Nanobody swaps against a Bacilli SDR oxidoreductase

An isoleucine on a target helix, ringed by binder side chains, is the most distinctive residue of this site. The target is an SDR family NAD(P)-dependent oxidoreductase from Bacilli, possibly just one domain of it. All structures and outcomes here are a computer's predictions, with nothing measured at the bench.

Target sequence: MNLDLRGKTALVTGSTSGIGKAIAASLAKEGASVIINGRRQEKVNQTIDELKGQFPEAVLQAAPYDLGTEKGCQSLLAAFPDGDI

Starting nanobody, numbered sequentially along the chain: QVQLVETGGGLVQAGGSLRLSCAASGNIRGALLLGWFRQAPGKQRELVAAILSEDVLVYADSVKGRFTISRDNTKGSVYLQMNSLKPEDTAVYYCAAELPTEDGGLEDYWGRGTQVTVSS

Predicted structure:
């Protein structure tokens, strides 16, 4: 499986749709721990539910932050302070 | 606006190598995600490899150990080195990028694709 991400969490920005969702799905399929990001909490939660339905053992976390703003970036850093991203 | 153009595709014998290049018409240094996808006839487009950050490279299980994704920040280019090619690698390969927009959103860009054909 993916040993390069063992013990690490991958942040996939904009992962509720498009390229980001496709990457997040591939990582979840391979057993990585993935942070799902989007501006809308409901969409983030929906994406997590969909991916858990496809990959029940996936470890998924929510980052419902607008990373186009300073507040959103500060909220992300506060929630995930270790820089494992 | 950004335009992505793939080059380097072609016909190659099984066991051979190809290097795909993706040239951007704009600055992709700010890209939050960069990747290569492929689509074989009658199949869904699938992720091949992606760069999430300079330290995080991800690969589909089917290409691990054979393909290497990289970028050249000074040229704004993305590459896919494809070694030990197999007939099942035959597909159209697409370069893709996710960039922030000025209004705080995100925008996906896709190249037109380049054909890779691996003969037995």
């Amino acid at each position: 499986m993916n040993l390069d991400l063992r013990g690490k969490t991958a942040l996939v920005t904009g992962s509720t749709s498009g390229i980001g969702k496709a990457i997040a799905a591939s990582l979840a399929k391979e057993g990585a721990s993935v942070i799902i990001n989007g501006r809308r909490q409901e969409k983030v939660n929906q994406t997590i539910d969909e991916l858990k339905g496809q990959f029940p053992e996936a470890v998924l976390q929510a980052a419902p932050y607008d990373l186009g703003t300073e507040k959103g970036c500060q909220s992300l850093l506060a929630a995930f302070p270790d820089g494992d991203i | 606006q950004v335009q992505l153009v793939e080059t380097g595709g072609g016909l190659v014998q099984a066991g051979g190598s190809l290097r795909l290049s993706c040239a951007a018409s704009g600055n992709i240094r700010g890209a939050l995600l960069l990747g290569w996808f492929r689509q074989a006839p009658g199949k869904q487009r699938e992720l091949v490899a992606a760069i999430l950050s300079e330290d995080v490279l991800v690969y589909a299980d089917s290409v691990k150990g054979r393909f290497t994704i990289s970028r050249d920040n000074t040229k704004g280019s993305v590459y896919l080195q494809m070694n030990s090619l197999k007939p099942e690698d035959t597909a159209v390969y697409y370069c893709a990028a996710e960039l922030p927009t000025e209004d705080g959103g995100l925008e996906d860009y896709w190249g037109r694709g380049t054909q890779v054909t691996v003969s037995s």

That isoleucine is target Ile19, contacted by binder Phe37, Ala96, Asp108 and Trp110. Further along the helix, target Ile23 meets binder Leu33, Leu47, Ala50 and Leu52. Every swap below is in the binder, and each step is built on and compared with the best design so far.

The first step, L33W with A97F and G104T, scores far below the start. Leu33 in CDR1 originally rests on target Val12 and Ile23, while the CDR3 positions make only marginal contact. The variant has no reliable pose. The new rings may crowd the interface, but no swap is isolated.

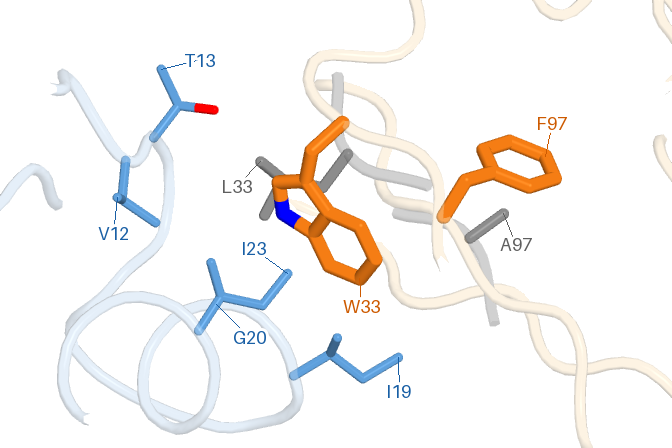
L33W and A97F near target Val12, Ile19 and Ile23, with old side chains gray, new ones orange and target residues blue. The close-ups each come from a single predicted structure, whose polar contacts are dashed; the text counts only contacts that most of the models share.

L32N with D108Y also lands far below, without a dependable pose. Leu32 in CDR1 lies against target Thr13, and Asp108 in CDR3 hydrogen-bonds to the backbone of target Ile19. Tyrosine is unlikely to reproduce that short polar link.

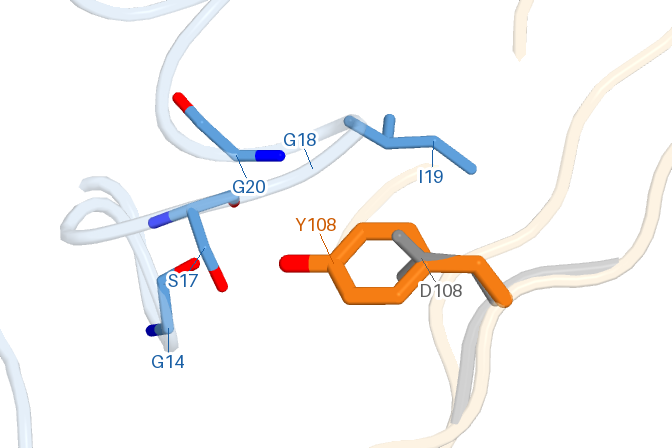
D108Y, overlaid on the earlier pose, beside target Gly18 and Ile19.

A97S alone scores far below the start. Ala97 only grazes target Ile19, yet adding a hydroxyl leaves the placement uncertain. The contacts do not explain so large an effect.

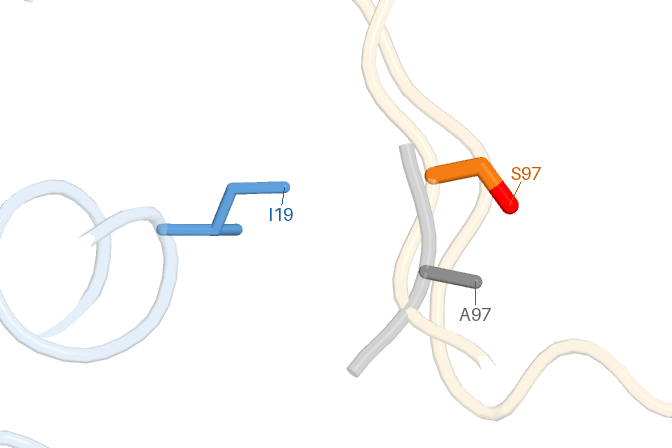
A97S next to target Ile19.

Next, L33S, L106R and Y109M score far below, with no settled pose. In CDR3, Leu106 and Tyr109 only skim the target. Serine gives up Leu33's hydrophobic cover of target Val12 and Ile23, one plausible cause.

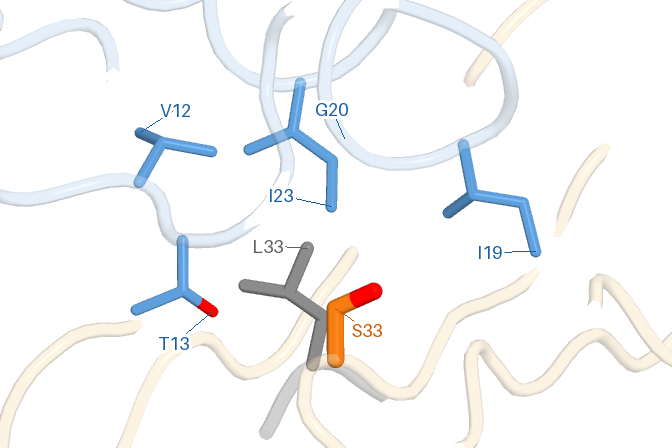
L33S facing target Val12 and Ile23.

L32Q, G104K and D108W together fall far below the start, and the complex is again uncertain. Tryptophan lacks the carboxylate that meets the target Ile19 backbone, and lysine adds positive charge where Gly104 brushes target Arg39. Either could hurt.

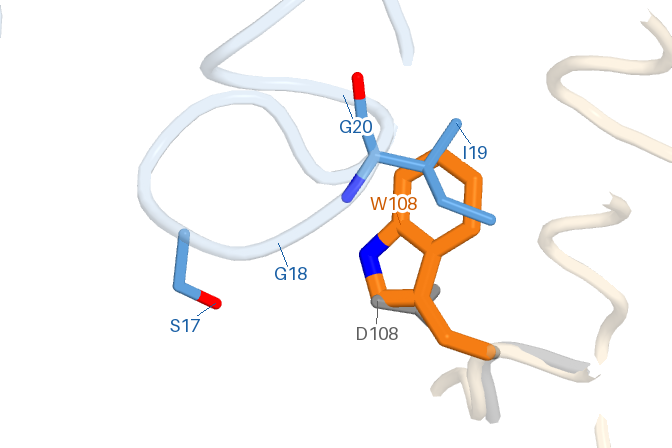
D108W, overlaid on the earlier pose, near target Ser17 and Ile19.

L32T, A97M and G105D score about level with the start. Asp105 in CDR3 forms a salt bridge with target Arg39, while Thr32 mostly withdraws from target Thr13, so gain and loss may cancel. Met97 still only grazes target Ile19, and its tolerance here argues against a simple size limit at 97.

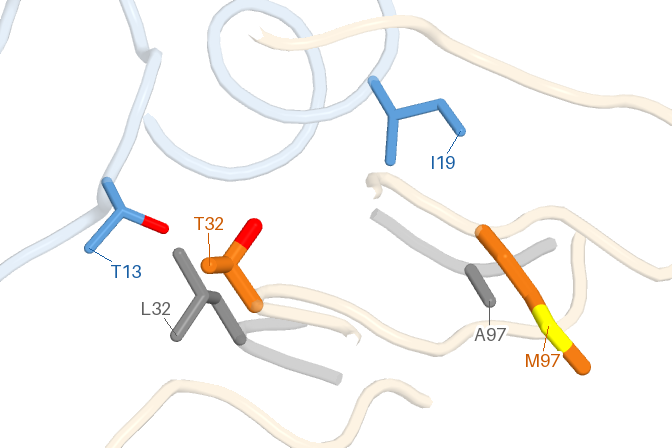
L32T and A97M with target Thr13 and Ile19.

E54R scores above the start. Glu54 in CDR2 has no lasting contact, whereas arginine forms a salt bridge with target Asp82. Removing a negative charge near that aspartate and supplying a partner probably both help. This becomes the best design so far.

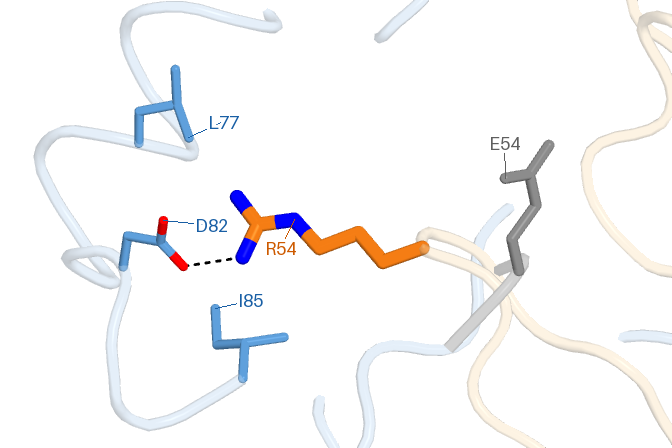
E54R near target Leu77, Asp82 and Ile85, with the old binder overlaid on the new pose.

L33M with Y59F scores far below that design and yields no trustworthy pose. Tyr59 in CDR2 only brushes target Asn2 and Glu30. Methionine stays hydrophobic, so the pocket at target Val12 and Ile23 may need leucine's branched shape, though Y59F could be responsible.

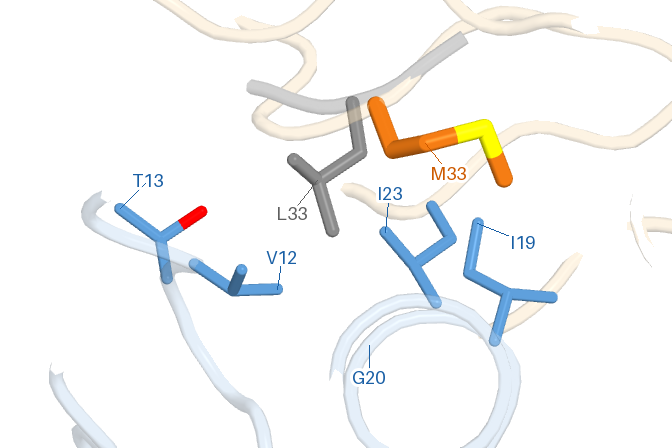
L33M, overlaid on the earlier pose, by target Val12 and Ile23.

The pair V56M and D108L comes in far below as well, with no clear placement. Val56 in CDR2 scarcely reaches target Leu5. Leucine resembles aspartate in shape, but its side chain cannot accept a hydrogen bond from target Ile19.

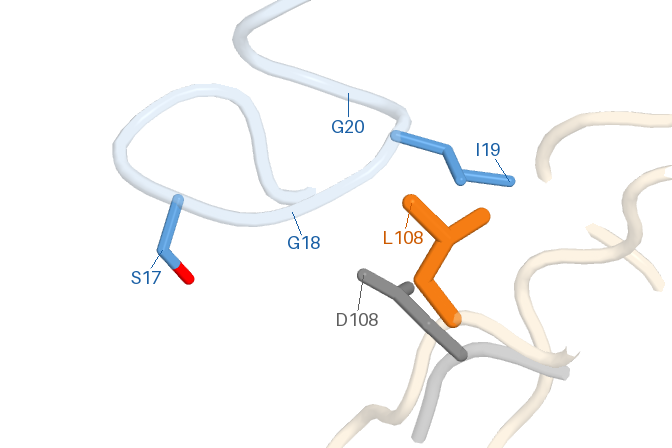
D108L, overlaid on the earlier pose, beside target Gly18 and Ile19.

L32Y with R54Y scores above the best design so far. Tyr32 keeps the contact with target Thr13 and adds a hydrogen bond to the backbone of target Gly68. Tyr54 trades the salt bridge for packing on target Leu11, in a strand. Binder Ser53 gains a hydrogen bond to Thr13, while binder Ala50 and Leu52 ease off target Ile23. The rings seem to suit this partly hydrophobic flank, and both are kept.

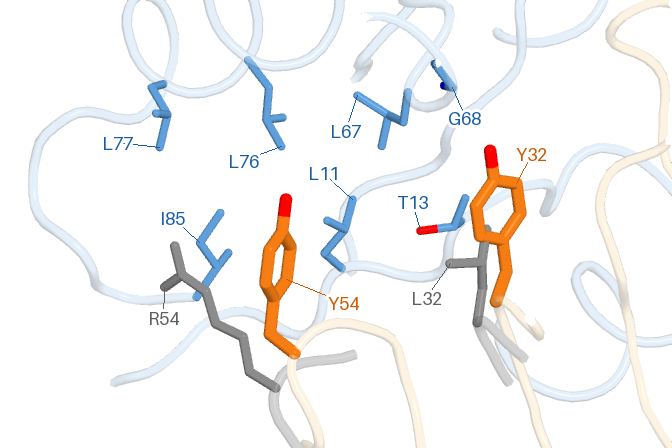
L32Y and R54Y among target Leu11, Thr13, Gly68 and Leu77.

V58N with D103Q scores far below the new design. In CDR2, Asn58 still touches target Leu27, as valine does, and adds a hydrogen bond to target Ser26. In CDR3, Gln103 loses aspartate's backbone hydrogen bond to target Arg39. That loss, or a polar amide against leucine, may outweigh the gain.

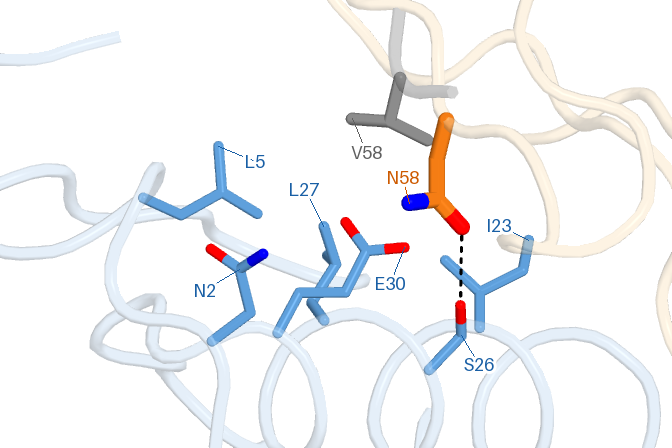
V58N beside target Ser26 and Leu27.

L57I, D108G and Y109F end up far below, lacking a credible pose. The outer two are mild changes at marginal contacts. Glycine removes the side chain that meets target Ile19, making it the likeliest cause.

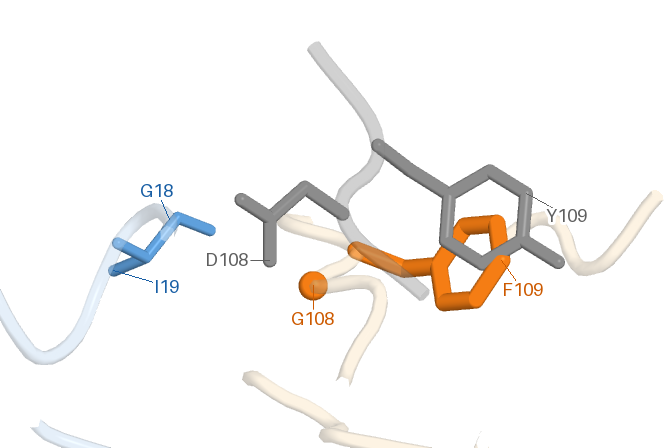
D108G and Y109F near target Gly18 and Ile19.

L57V with L106M scores plainly below the best design so far. Val57 in CDR2 loses leucine's faint touch on target Asp4, and Met106 lies on target Gly14 just as leucine does. Packing on the helix actually grows, so the contacts leave the drop unexplained.

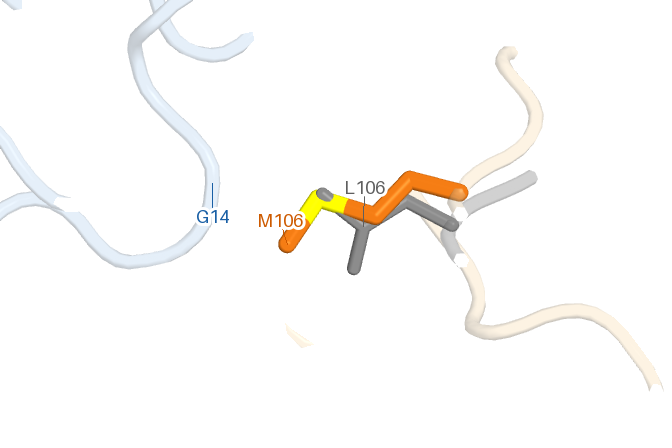
L106M against target Gly14.

With L52I, Y59R and A96M, the design scores far below and has no convincing pose. Leu52 and Tyr59 make only light contact, but Ala96 in CDR3 sits directly on target Ile19, where methionine may not fit.

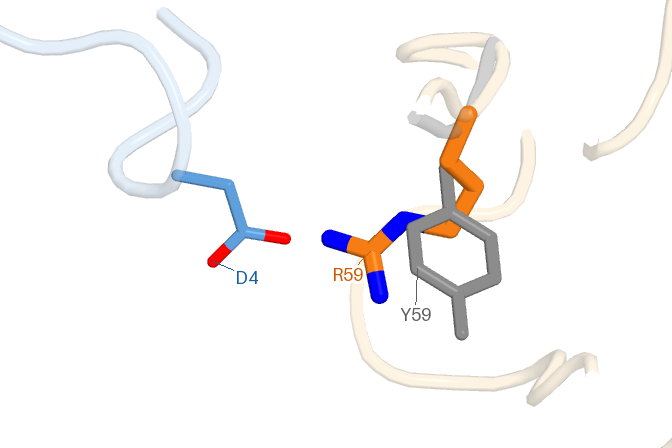
Y59R, overlaid on the earlier pose, near target Asp4.

P100L alone scores far below the best design so far. Pro100 in CDR3 makes no steady contact, and leucine reaches target Gly68. However, binder Glu98 and Leu106 leave target Gly14, and the Thr13 hydrogen bond passes from binder Ser53 to Glu98. Proline may be shaping the loop in this background.

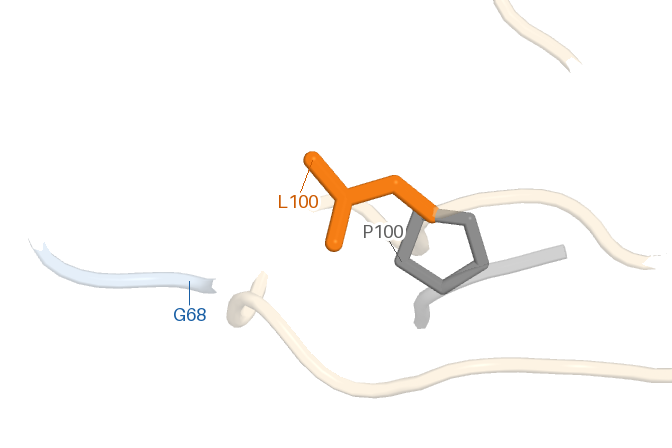
P100L next to target Gly68.

Y59F, G105D and D108Y score far below, with the placement unresolved. G105D appears earlier in a variant that holds level, so suspicion falls more on Y59F or the loss of Asp108's hydrogen bond to target Ile19.

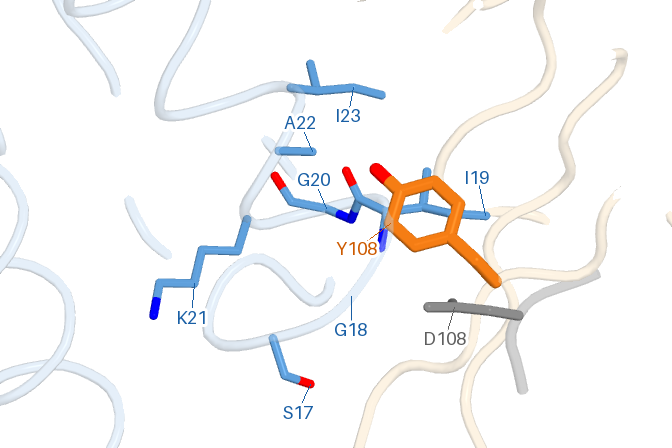
D108Y, overlaid on the earlier pose, along target Ser17 to Ile23.

V56R with E98Q scores above the best design so far. Where valine scarcely reaches target Leu5, Arg56 lies on target Ala10 and hydrogen-bonds to the backbone of target Thr9. In CDR3, Glu98 rests on target Gly14, while Gln98 hydrogen-bonds to the Thr13 and Gly14 backbone and the Thr13 side chain. An amide both donates and accepts, which may suit this loop. Binder Tyr54 also gains a bond to the target Leu11 backbone. Both swaps carry forward, with the credit undivided.

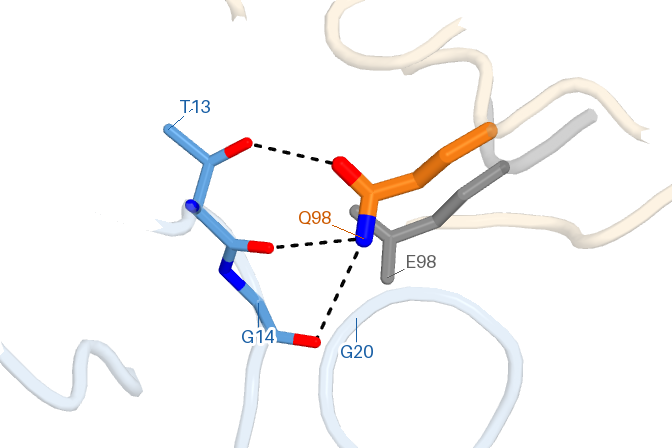
E98Q with target Thr13 and Gly14.

V58M by itself scores far below that design. Methionine keeps the contact with target Leu27, but binder Tyr54 loses its packing and hydrogen bond at target Leu11. The longer side chain may displace CDR2, and with the V58N result this suggests a preference for something compact and nonpolar.

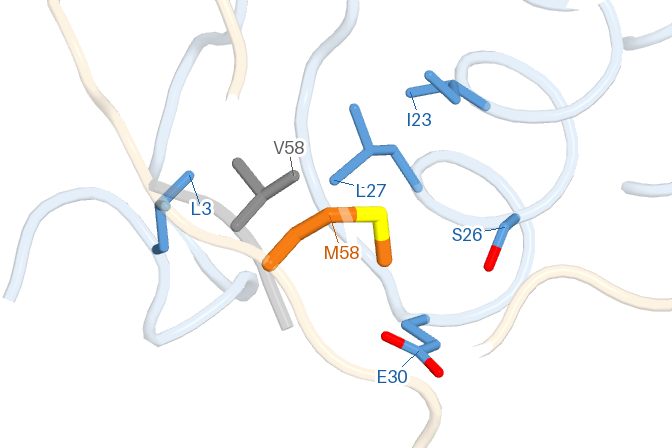
V58M near target Ile23 and Leu27.

S53L, P100L and G105R together score above the best design so far and are kept. Ser53 in CDR2 by now only skims target Thr13, whereas Leu53 covers both Leu11 and Thr13. Binder Tyr54 moves from Leu11 to target Leu77, and binder Tyr32 gains target Leu67. Leu100 makes little contact, and Arg105 sits near the like charge of target Arg39. The wider hydrophobic packing plausibly explains the gain, though no swap is isolated, and P100L fares poorly alone in an earlier background.

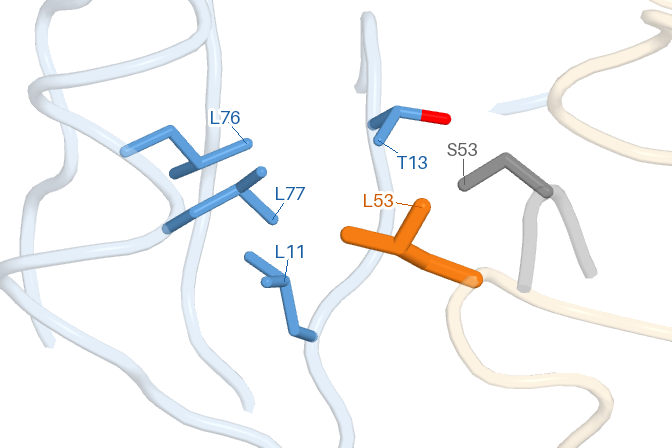
S53L among target Leu11, Thr13, Leu76 and Leu77.

That design is the overall best. It scores far above the start, with a confidently predicted interface, and carries L32Y, S53L, E54Y, V56R, E98Q, P100L and G105R.

Final sequence: QVQLVETGGGLVQAGGSLRLSCAASGNIRGAYLLGWFRQAPGKQRELVAAILLYDRLVYADSVKGRFTISRDNTKGSVYLQMNSLKPEDTAVYYCAAQLLTEDGRLEDYWGRGTQVTVSS

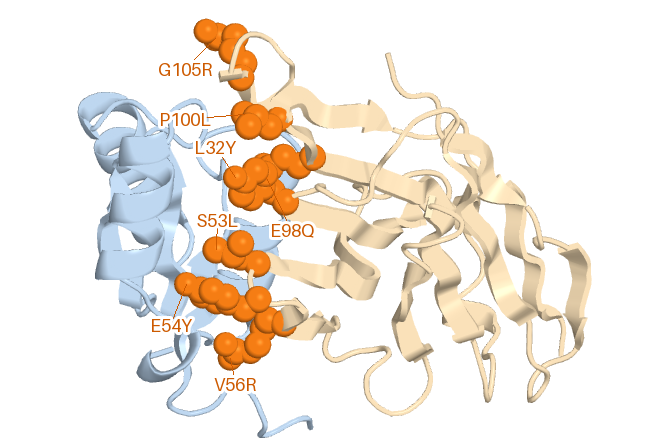
The whole final complex, with the target pale blue, the binder pale orange and side chains that differ from the start as orange spheres.

The predictions favor keeping the hydrophobic cover of the target helix: binder Phe37, Ala96 and Trp110 on Ile19, binder Leu33, Leu47, Ala50 and Leu52 on Ile23, and a compact Val58 on Leu27. They also favor Asp108, whose carboxylate meets the backbone of target Ile19. Every variant replacing Leu33 or Asp108 loses its pose, although always alongside other swaps.

Around that core, the favored binder side chains are tyrosine at 32 against target Thr13 and Leu67, leucine at 53 over target Leu11, and tyrosine at 54, which packs around target Leu77 and Ile85 and hydrogen-bonds to the Phe80 and Asp82 backbone. Arg56 and Gln98 supply polar partners for the target backbone at Thr9, Thr13 and Gly14. The predictions discourage an acid at 54, serine at 97, methionine or probably asparagine at 58, and leucine at 100 on its own. Arg105 is not shown to help in itself, since it faces a like charge.